The binder covers a surface of the target where a β-strand and the loop leading into it lie beside a largely hydrophobic helix face. The target is an alpha-D-phosphohexomutase C-terminal domain-containing protein from a Candidatus Bathyarchaeota archaeon, and the binder is a nanobody (VHH). All structures and binding outcomes here are computed predictions, not measurements.

Target sequence: MDPKLLSEGLEKIVGKNSTTDSTYGLRVSSEDSWVLVRESGTEPVLRVTAESKRPSVAGRIVKDTLALISRVLKGRT

Starting nanobody: EVQLVESGGGLVQPGGSLRLSCVGSGRTDGILLTGWYRQAPGQEPEFLARIEADGSTDYADSVKGRFTISRDLAKSTVYLQMDYLKPEDTAVYYCNALFSSQPILAWGQGTQVTVSS

This is the structural model for those sequences.
Amino acid sequence: MDPKLLSEGLEKIVGKNSTTDSTYGLRVSSEDSWVLVRESGTEPVLRVTAESKRPSVAGRIVKDTLALISRVLKGRT
Amino acid sequence: EVQLVESGGGLVQPGGSLRLSCVGSGRTDGILLTGWYRQAPGQEPEFLARIEADGSTDYADSVKGRFTISRDLAKSTVYLQMDYLKPEDTAVYYCNALFSSQPILAWGQGTQVTVSS
């Protein structure tokens, strides 16, 4: 999976004035919301976690992130 | 916990066939897609085939007409039928699946396929 495509897509999902931190996975944060896409330390999985001051926004971020991952995977025909 | 396990790899002669299995265990609800990839030593992983939740499929041009992806939802299993195998198909074959319920992208540990005389 192309990490640049993933990070660019996450920045669009979280929105303007977001910051990106790749120290412990790929984390994109704004004042009100964040998303983290990270490898598990014990399993061969990539986990998606999001949080927002508003639960509906967190749900939308998760949904949009799954769609992004699906598009990145599909772009490798 | 979700686990994916590939099986069915092995040594086969050129022109032969193999069927790989990707078996999911644990919490396997909410599957959005399952895919097959391969990686030869020193190379980047290569996409081969994908099946989506609605049953639609897609294939890399390099394997169209030779490889077929299918599934058995009752067994939580996705298959890759590989026909007319060539030495260039030698690689470790991996499956992955994207789950909405957890949400995660999970990978198997791989199965070796070797095509040699």
């Amino acid at each position: 999976m192309d990490p640049k495509l993933l990070s660019e897509g996450l920045e669009k999902i979280v929105g303007k004035n977001s910051t990106t931190d790749s120290t412990y996975g790929l984390r994109v944060s704004s004042e009100d919301s964040w998303v983290l896409v990270r490898e598990s330390g014990t399993e061969p999985v990539l986990r998606v976690t999001a949080e927002s001051k508003r639960p509906s926004v967190a749900g939308r971020i998760v949904k949009d992130t799954l769609a992004l991952i699906s598009r990145v995977l599909k772009g490798r025909t | 916990e979700v686990q994916l396990v590939e099986s069915g790899g092995g040594l086969v002669q050129p022109g032969g066939s193999l069927r790989l299995s990707c078996v999911g265990s644990g919490r396997t609800d909410g599957i959005l897609l399952t895919g097959w990839y391969r990686q030869a030593p020193g190379q980047e992983p290569e996409f081969l085939a994908r099946i989506e939740a609605d049953g639609s499929t897609d294939y890399a041009d390099s394997v169209k007409g030779r490889f077929t992806i299918s599934r058995d939802l009752a067994k939580s299993t996705v298959y890759l039928q590989m026909d007319y195998l060539k030495p260039e198909d030698t690689a470790v074959y991996y499956c992955n699946a994207l789950f909405s319920s957890q949400p995660i992208l999970a990978w198997g540990q791989g199965t070796q396929v070797t095509v040699s005389s």

Residues are numbered sequentially along each chain, not by an antibody scheme. In the starting model, the binder's CDR3 and the adjoining framework run along the target strand, with binder P103, L105 and W107 making backbone hydrogen bonds to target V48, L46 and P44, respectively. Binder L33, R50 and L98 meet the helix, which runs through target V62, L66, I69, S70, L73 and K74. Every mutation is made in the binder, and each trial is compared with the parent sequence, meaning the best design up to that point.

## Trial 1: I104→W

Binder I104, in CDR3, rests against V45 and R47 of the target strand. The likely effect of I104→W is that binding gets much weaker. The variant has no reliably modelled complex, which suggests that a rigid indole is too bulky to lie across this strand. The parent sequence is kept.

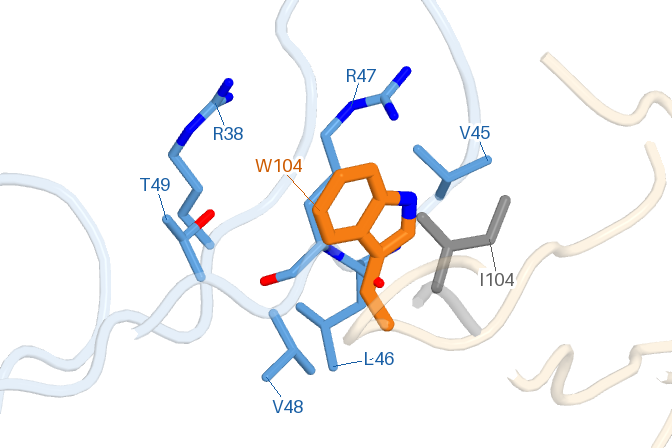
I104→W overlaid on the parent pose near target V45, R47 and T49, with the old side chain gray, the new one orange and target residues blue. The close-ups each come from a single predicted structure, whose polar contacts are dashed; a bond that most other predictions lack is treated as absent in the text.

## Trial 2: I104→M

The same isoleucine, lying on target V45 and R47, becomes methionine. For the binder carrying I104→M, predicted association with the target is favored over the parent sequence. M104 keeps both neighbors, and binder R50 gains a hydrogen bond to the backbone of target K74. A flexible, unbranched side chain may fit more easily between the valine and the aliphatic stem of the arginine. This variant becomes the parent sequence.

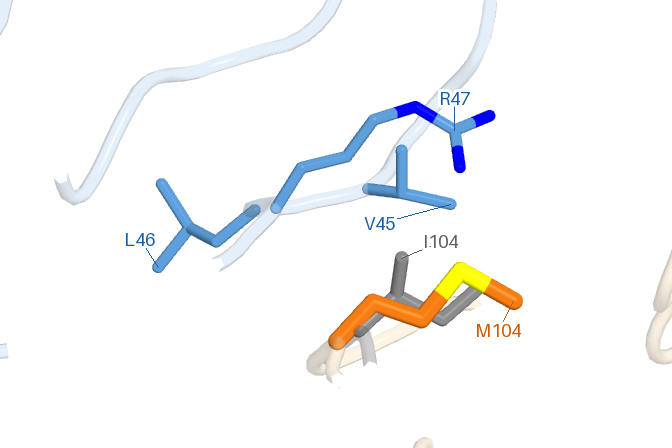
I104→M with target V45, L46 and R47.

## Trial 3: T28→I, L33→F and M104→L

In CDR1, T28 has no persistent target contact and L33 lies against target S70; M104 covers target V45 and R47. Incorporating T28→I, L33→F and M104→L is expected to reduce affinity.

I28 stays clear of the target, while F33 reaches target S70, L73 and K74. L104 now hydrogen-bonds to the target L46 backbone and touches V48 and L66, and binder Q102 replaces P103 as the hydrogen-bond partner of target V48. CDR3 thus appears to slip along the strand, although no single mutation can be blamed. None is retained.

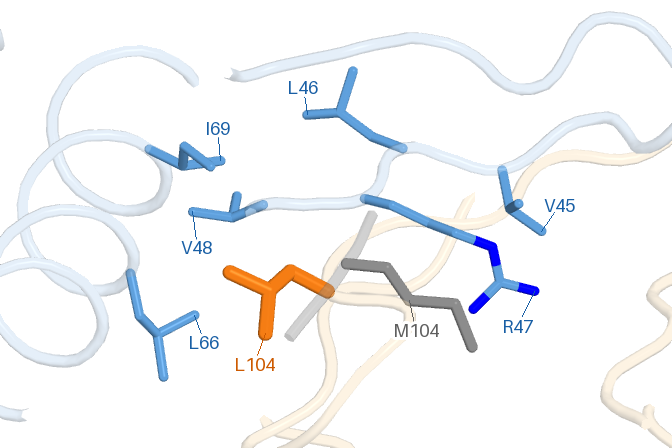
M104→L with target V45, L46, R47, V48, L66 and I69.

## Trial 4: A106→W

A106, in CDR3, sits against target V45. Computed affinity after A106→W stands far below that of the parent sequence. No dependable binding mode emerges. Alanine lies between residues whose backbones pair with the target, and a large ring here probably holds the chains apart. Alanine stays.

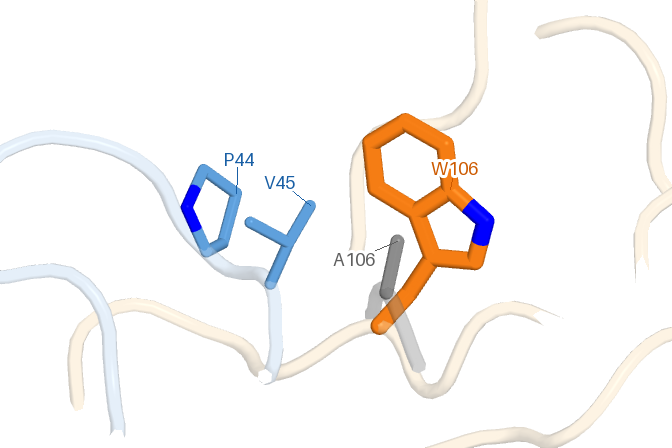
A106→W with target P44 and V45.

## Trial 5: L98→Y

L98, in CDR3, nestles against L66, I69 and S70 of the target helix. Following L98→Y, predicted binding is sharply reduced. The variant finds no well-defined position on the target, plausibly because tyrosine is too long and its hydroxyl too polar for this patch. The mutation is discarded.

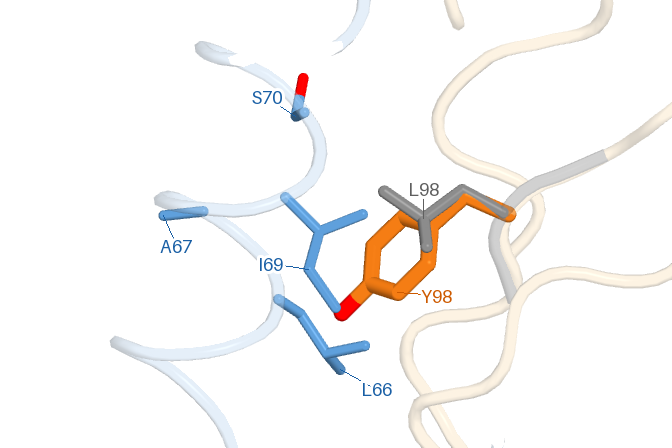
L98→Y overlaid on the parent pose, with target L66, A67, I69 and S70.

## Trial 6: P103→A

P103, in CDR3, hydrogen-bonds through its backbone to target V48 and contacts V48, V62 and L66. The likely effect of P103→A is that binding gets stronger.

A103 preserves the hydrogen bond and the packing with V48 but no longer reaches V62 or L66, and binder R50 loses its bond to the target K74 backbone. The contacts therefore do not explain the gain. One possibility is that removing the proline ring lets the backbone adopt a better strand geometry. P103→A joins I104→M in the parent sequence.

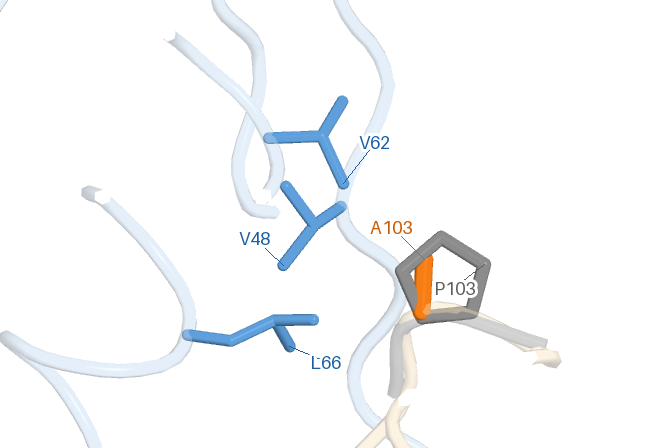
P103→A with target V48, V62 and L66.

## Trial 7: L33→F

In the current parent, L33 of CDR1 touches target S70 and L73. For the binder carrying L33→F, modelled association is disfavored relative to the parent sequence. F33 touches the same residues, while binder R50 gains a hydrogen bond to the target S70 backbone and binder D58 meets target K74. These added contacts leave the decline unexplained. The parent is unchanged.

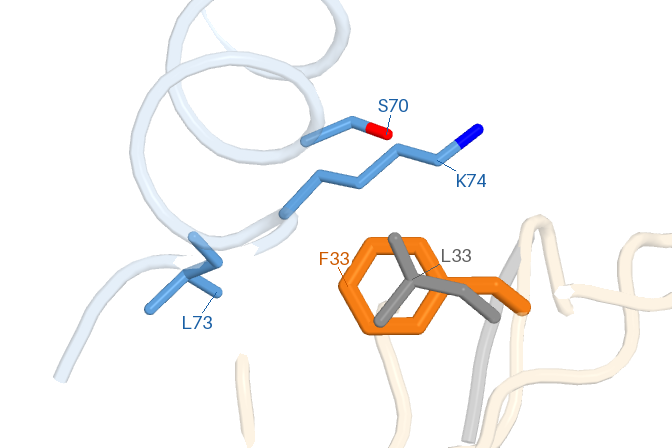
L33→F with target S70, L73 and K74.

## Trial 8: T34→M

T34, in CDR1, makes no lasting contact with the target. Incorporating T34→M is predicted to reduce affinity. M34 makes none either, so any effect is presumably indirect, perhaps through the nanobody's own packing beneath CDR1. Threonine is kept.

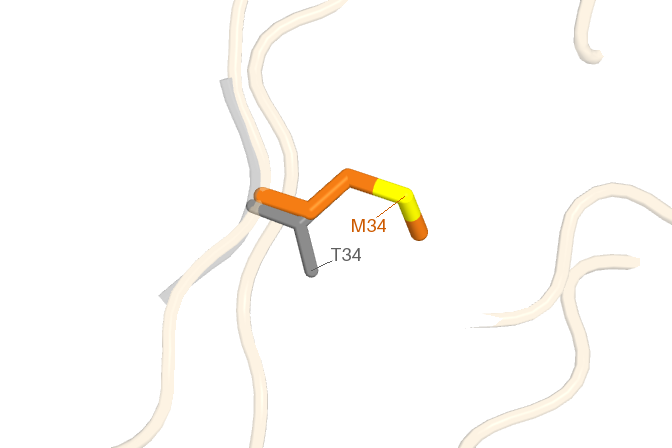
T34→M, with no target residue near enough to be drawn.

## Trial 9: L105→I

L105, in CDR3, pairs its backbone with target L46 and sets its side chain against L46 and L73, bridging strand and helix. Expected affinity after L105→I stands far below that of the parent sequence. No credible complex is obtained. Since the isomers are similar in size and hydrophobicity, side-chain shape seems to matter here. Leucine remains.

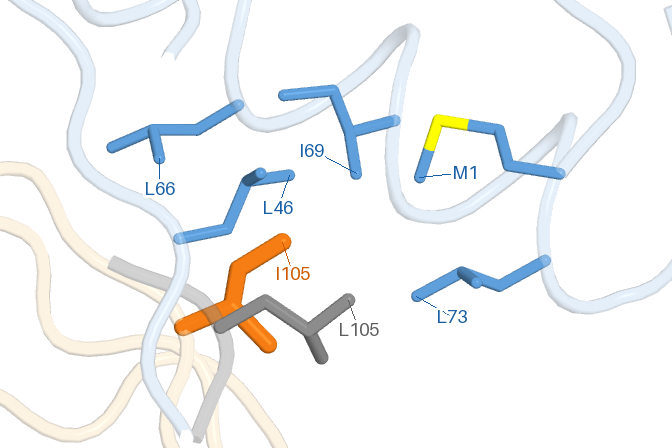
L105→I with target M1, L46, L66, I69 and L73.

## Trial 10: R50→L, L98→R and F99→Y

R50, in CDR2, hydrogen-bonds to the target L73 backbone and lies along K74. L98 contacts target L66, I69 and S70, while its neighbor F99 only grazes L66. Following R50→L, L98→R and F99→Y, computed binding is greatly reduced, and the binder cannot be placed with confidence. Losing a hydrogen-bond donor and putting a charge on a hydrophobic patch could both contribute, but their effects are not separated. All three mutations are dropped.

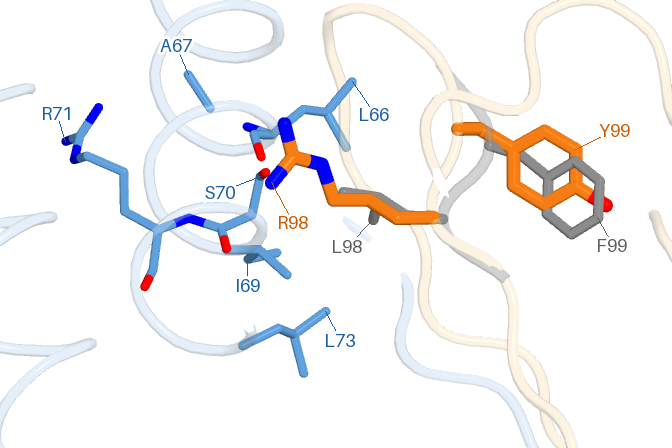
L98→R and F99→Y overlaid on the parent pose, with target L66, I69, S70 and L73.

## Trial 11: L98→V

Valine shortens the CDR3 leucine that rests on target L66, I69 and S70. The likely effect of L98→V is that binding gets much weaker. The complex is again poorly defined. Valine may not reach the helix, suggesting that hydrophobicity without the right length is insufficient. The parent keeps L98.

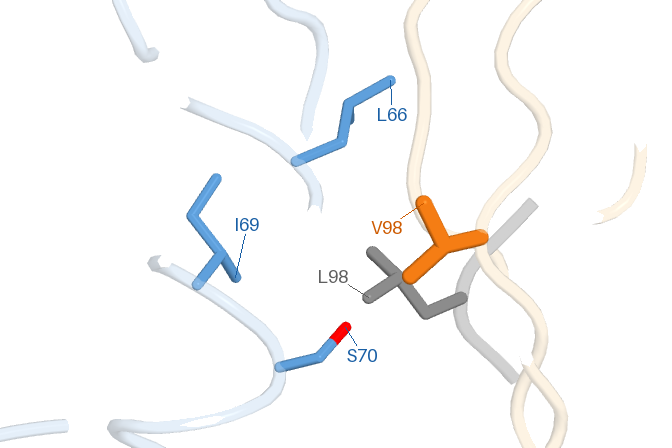
L98→V with target L66, I69 and S70.

## Trial 12: S100→V

S100, in CDR3, just brushes target L66. For the binder carrying S100→V, predicted association is strongly disfavored relative to the parent sequence.

V100 adds no appreciable packing, but contacts shift elsewhere. The salt bridge to target K74 passes from binder E52 to D58, and binder R50 hydrogen-bonds to target S70 while approaching the like charge of K74. Binder E1 and F47 lose their packing on target E43 and T77. An altered loop may reposition the binder, though this does not clearly account for so large a drop. Serine is retained.

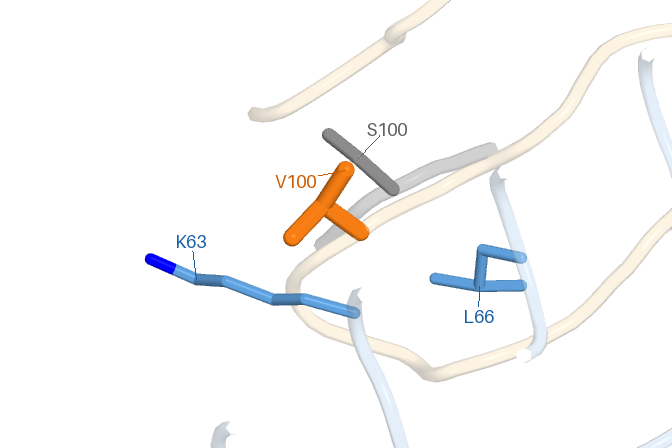
S100→V with target K63 and L66.

## Trial 13: L105→F

Phenylalanine replaces the leucine that pairs with the target L46 backbone and packs between L46 and L73. Incorporating L105→F is expected to reduce affinity severely. No trustworthy pose is found, and the ring may be too broad for the space between strand and helix. The parent stands.

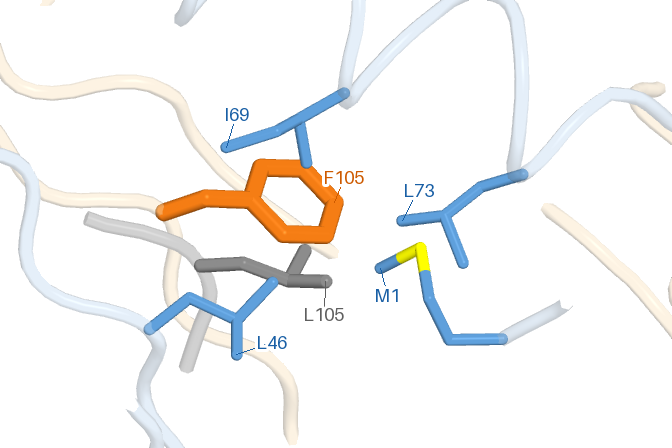
L105→F with target M1, L46, I69 and L73.

## Trial 14: L33→D, S100→V and L105→V

In the parent, L33 contacts target S70 and L73, S100 skims L66, and L105 engages L46 and L73. Modelled affinity after L33→D, S100→V and L105→V stands below that of the parent sequence.

D33 hydrogen-bonds to target S70, and V100 now packs against L66. V105 keeps the backbone pairing and contact with L46 but touches I69 instead of L73, which binder Y37 now meets. Binder R50 and E52 lose their hold on target K74. The predicted loss is milder than with S100→V alone, so the mutations may partly compensate for one another. The set is not carried forward.

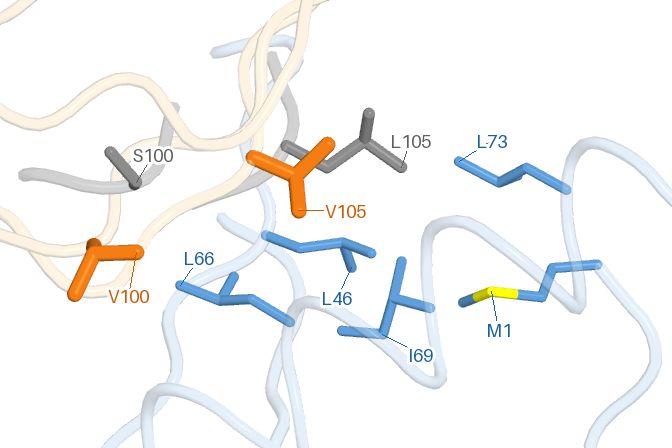
L105→V and S100→V with target L46, L66, I69 and L73.

## Trial 15: L33→F, F99→D and Q102→E

L33 lies on target S70 and L73; in CDR3, F99 scarcely reaches L66 and Q102 has no regular target partner. Following L33→F, F99→D and Q102→E, predicted binding is enhanced.

The new side chains have essentially the same contacts as the old. Elsewhere, binder R50 hydrogen-bonds to the side chain and backbone of target S70, binder F47 moves from target T77 to K74, and binder E52 loses its salt bridge to K74. Because L33→F alone is unfavorable, the gain appears to need one or both acidic residues, which may change the loop's conformation or overall electrostatics. All three mutations enter the parent sequence.

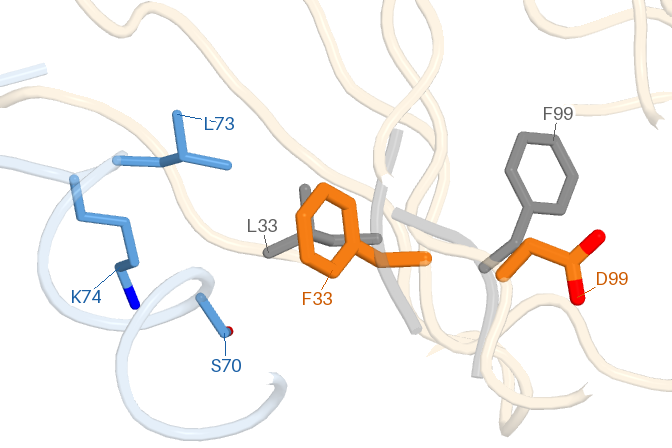
L33→F and F99→D with target S70, L73 and K74.

## Trial 16: L98→D

In this parent, L98 packs against target L66. The likely effect of L98→D is that binding gets far weaker. The binder has no convincing placement, consistent with the cost of pressing a short, charged side chain against a nonpolar surface. Leucine is kept.

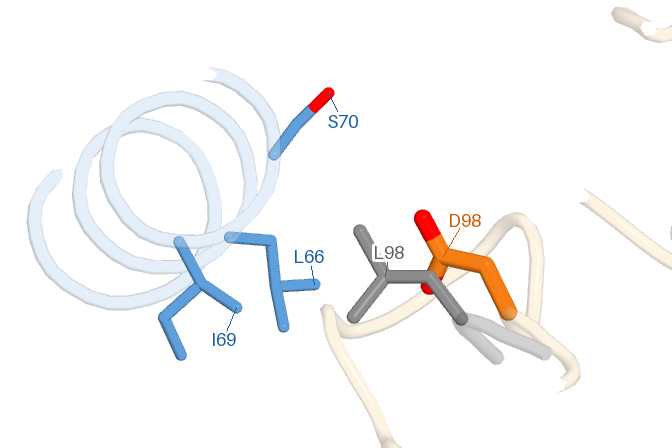
L98→D overlaid on the parent pose, with target L66, I69 and S70.

## Trial 17: S100→F, L105→I and A106→F

S100 lightly touches target L66, L105 engages L46 and L73, and A106 grazes P44 and V45. For the binder carrying S100→F, L105→I and A106→F, computed association is heavily disfavored relative to the parent sequence. No reliable complex is modelled. L105→I alone had this effect in an earlier parent and may suffice, although the added rings could also crowd the interface. The parent is unchanged.

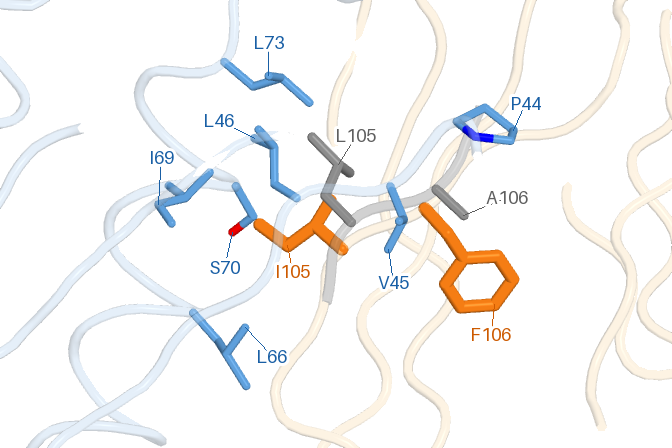
L105→I and A106→F with target P44, V45, L46, I69 and L73.

## Trial 18: N96→V

N96, at the base of CDR3, makes only glancing contact with target L73. Incorporating N96→V is predicted to reduce affinity greatly. V96 has no sustained target contact, while binder Y37 now packs against target L73 and hydrogen-bonds to its backbone. The contacts do not explain the loss; asparagine's polar amide may help organize the loop base. The mutation is not kept.

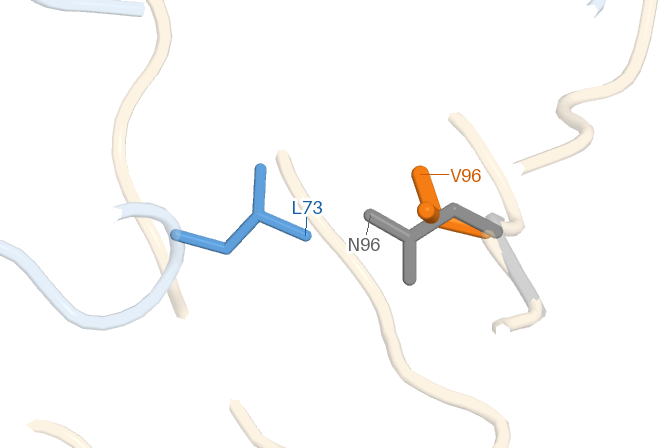
N96→V with target L73.

## Trial 19: N96→W

The same asparagine, at the edge of target L73, becomes tryptophan. Expected affinity after N96→W stands far below that of the parent sequence. W96 does pack against L73, but binder F33 loses that contact and binder R50 no longer lies along target K74. The indole seems to displace its neighbors and, like valine, lacks asparagine's amide. N96 is retained.

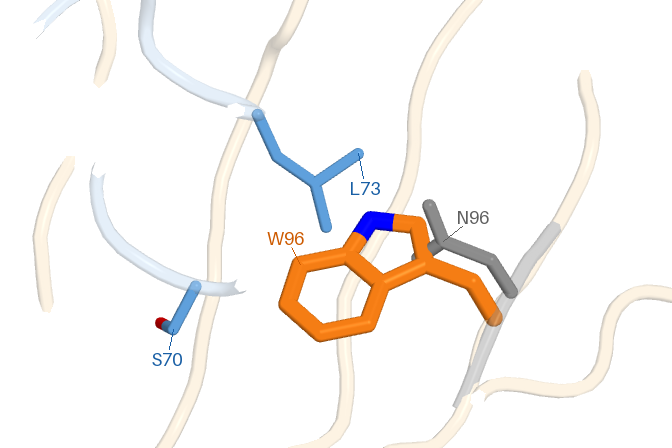
N96→W with target S70 and L73.

## Resulting design and target preferences

The best design is the variant from trial 15, carrying L33→F, F99→D, Q102→E, P103→A and I104→M. Its interface is modelled with confidence, and it is predicted to bind far better than the starting nanobody.

Final sequence: EVQLVESGGGLVQPGGSLRLSCVGSGRTDGILFTGWYRQAPGQEPEFLARIEADGSTDYADSVKGRFTISRDLAKSTVYLQMDYLKPEDTAVYYCNALDSSEAMLAWGQGTQVTVSS

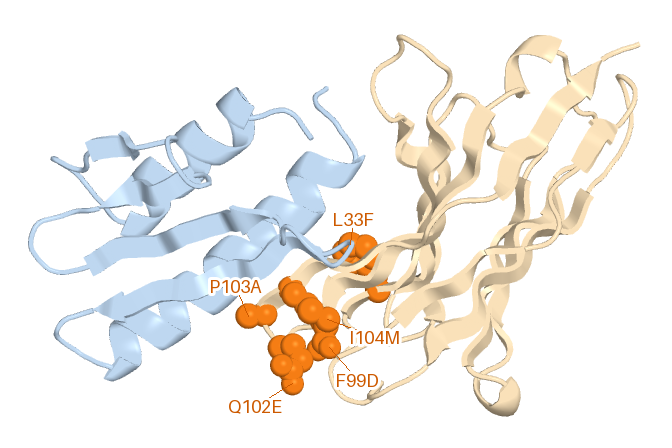
The final complex, with the target pale blue, the binder pale orange and side chains that differ from the start as orange spheres.

The predictions favor a binder that extends the target's β-sheet, with binder positions 103, 105 and 107 pairing through their backbones with target V48, L46 and P44. They prefer alanine to proline at 103, flexible methionine over target V45 and R47 at 104, and a small residue at 106. Binder W107 packs on target P44, V45 and L46, and binder E1 forms a salt bridge with target R47.

Against the helix, the predictions favor leucine at binder 98, on target L66, and at 105, between target L46 and L73; no replacement tried at either position improves the design. Binder F33 covers target S70 and L73, R50 hydrogen-bonds to S70, and D58 pairs with K74, though F33 is favored only alongside D99 and E102. Binder N96, S100 and T34 are best left in place despite making little or no contact. The changes to avoid are bulky aromatics at 96, 98 and 104 to 106, charge at 98, and even conservative changes of shape at either leucine.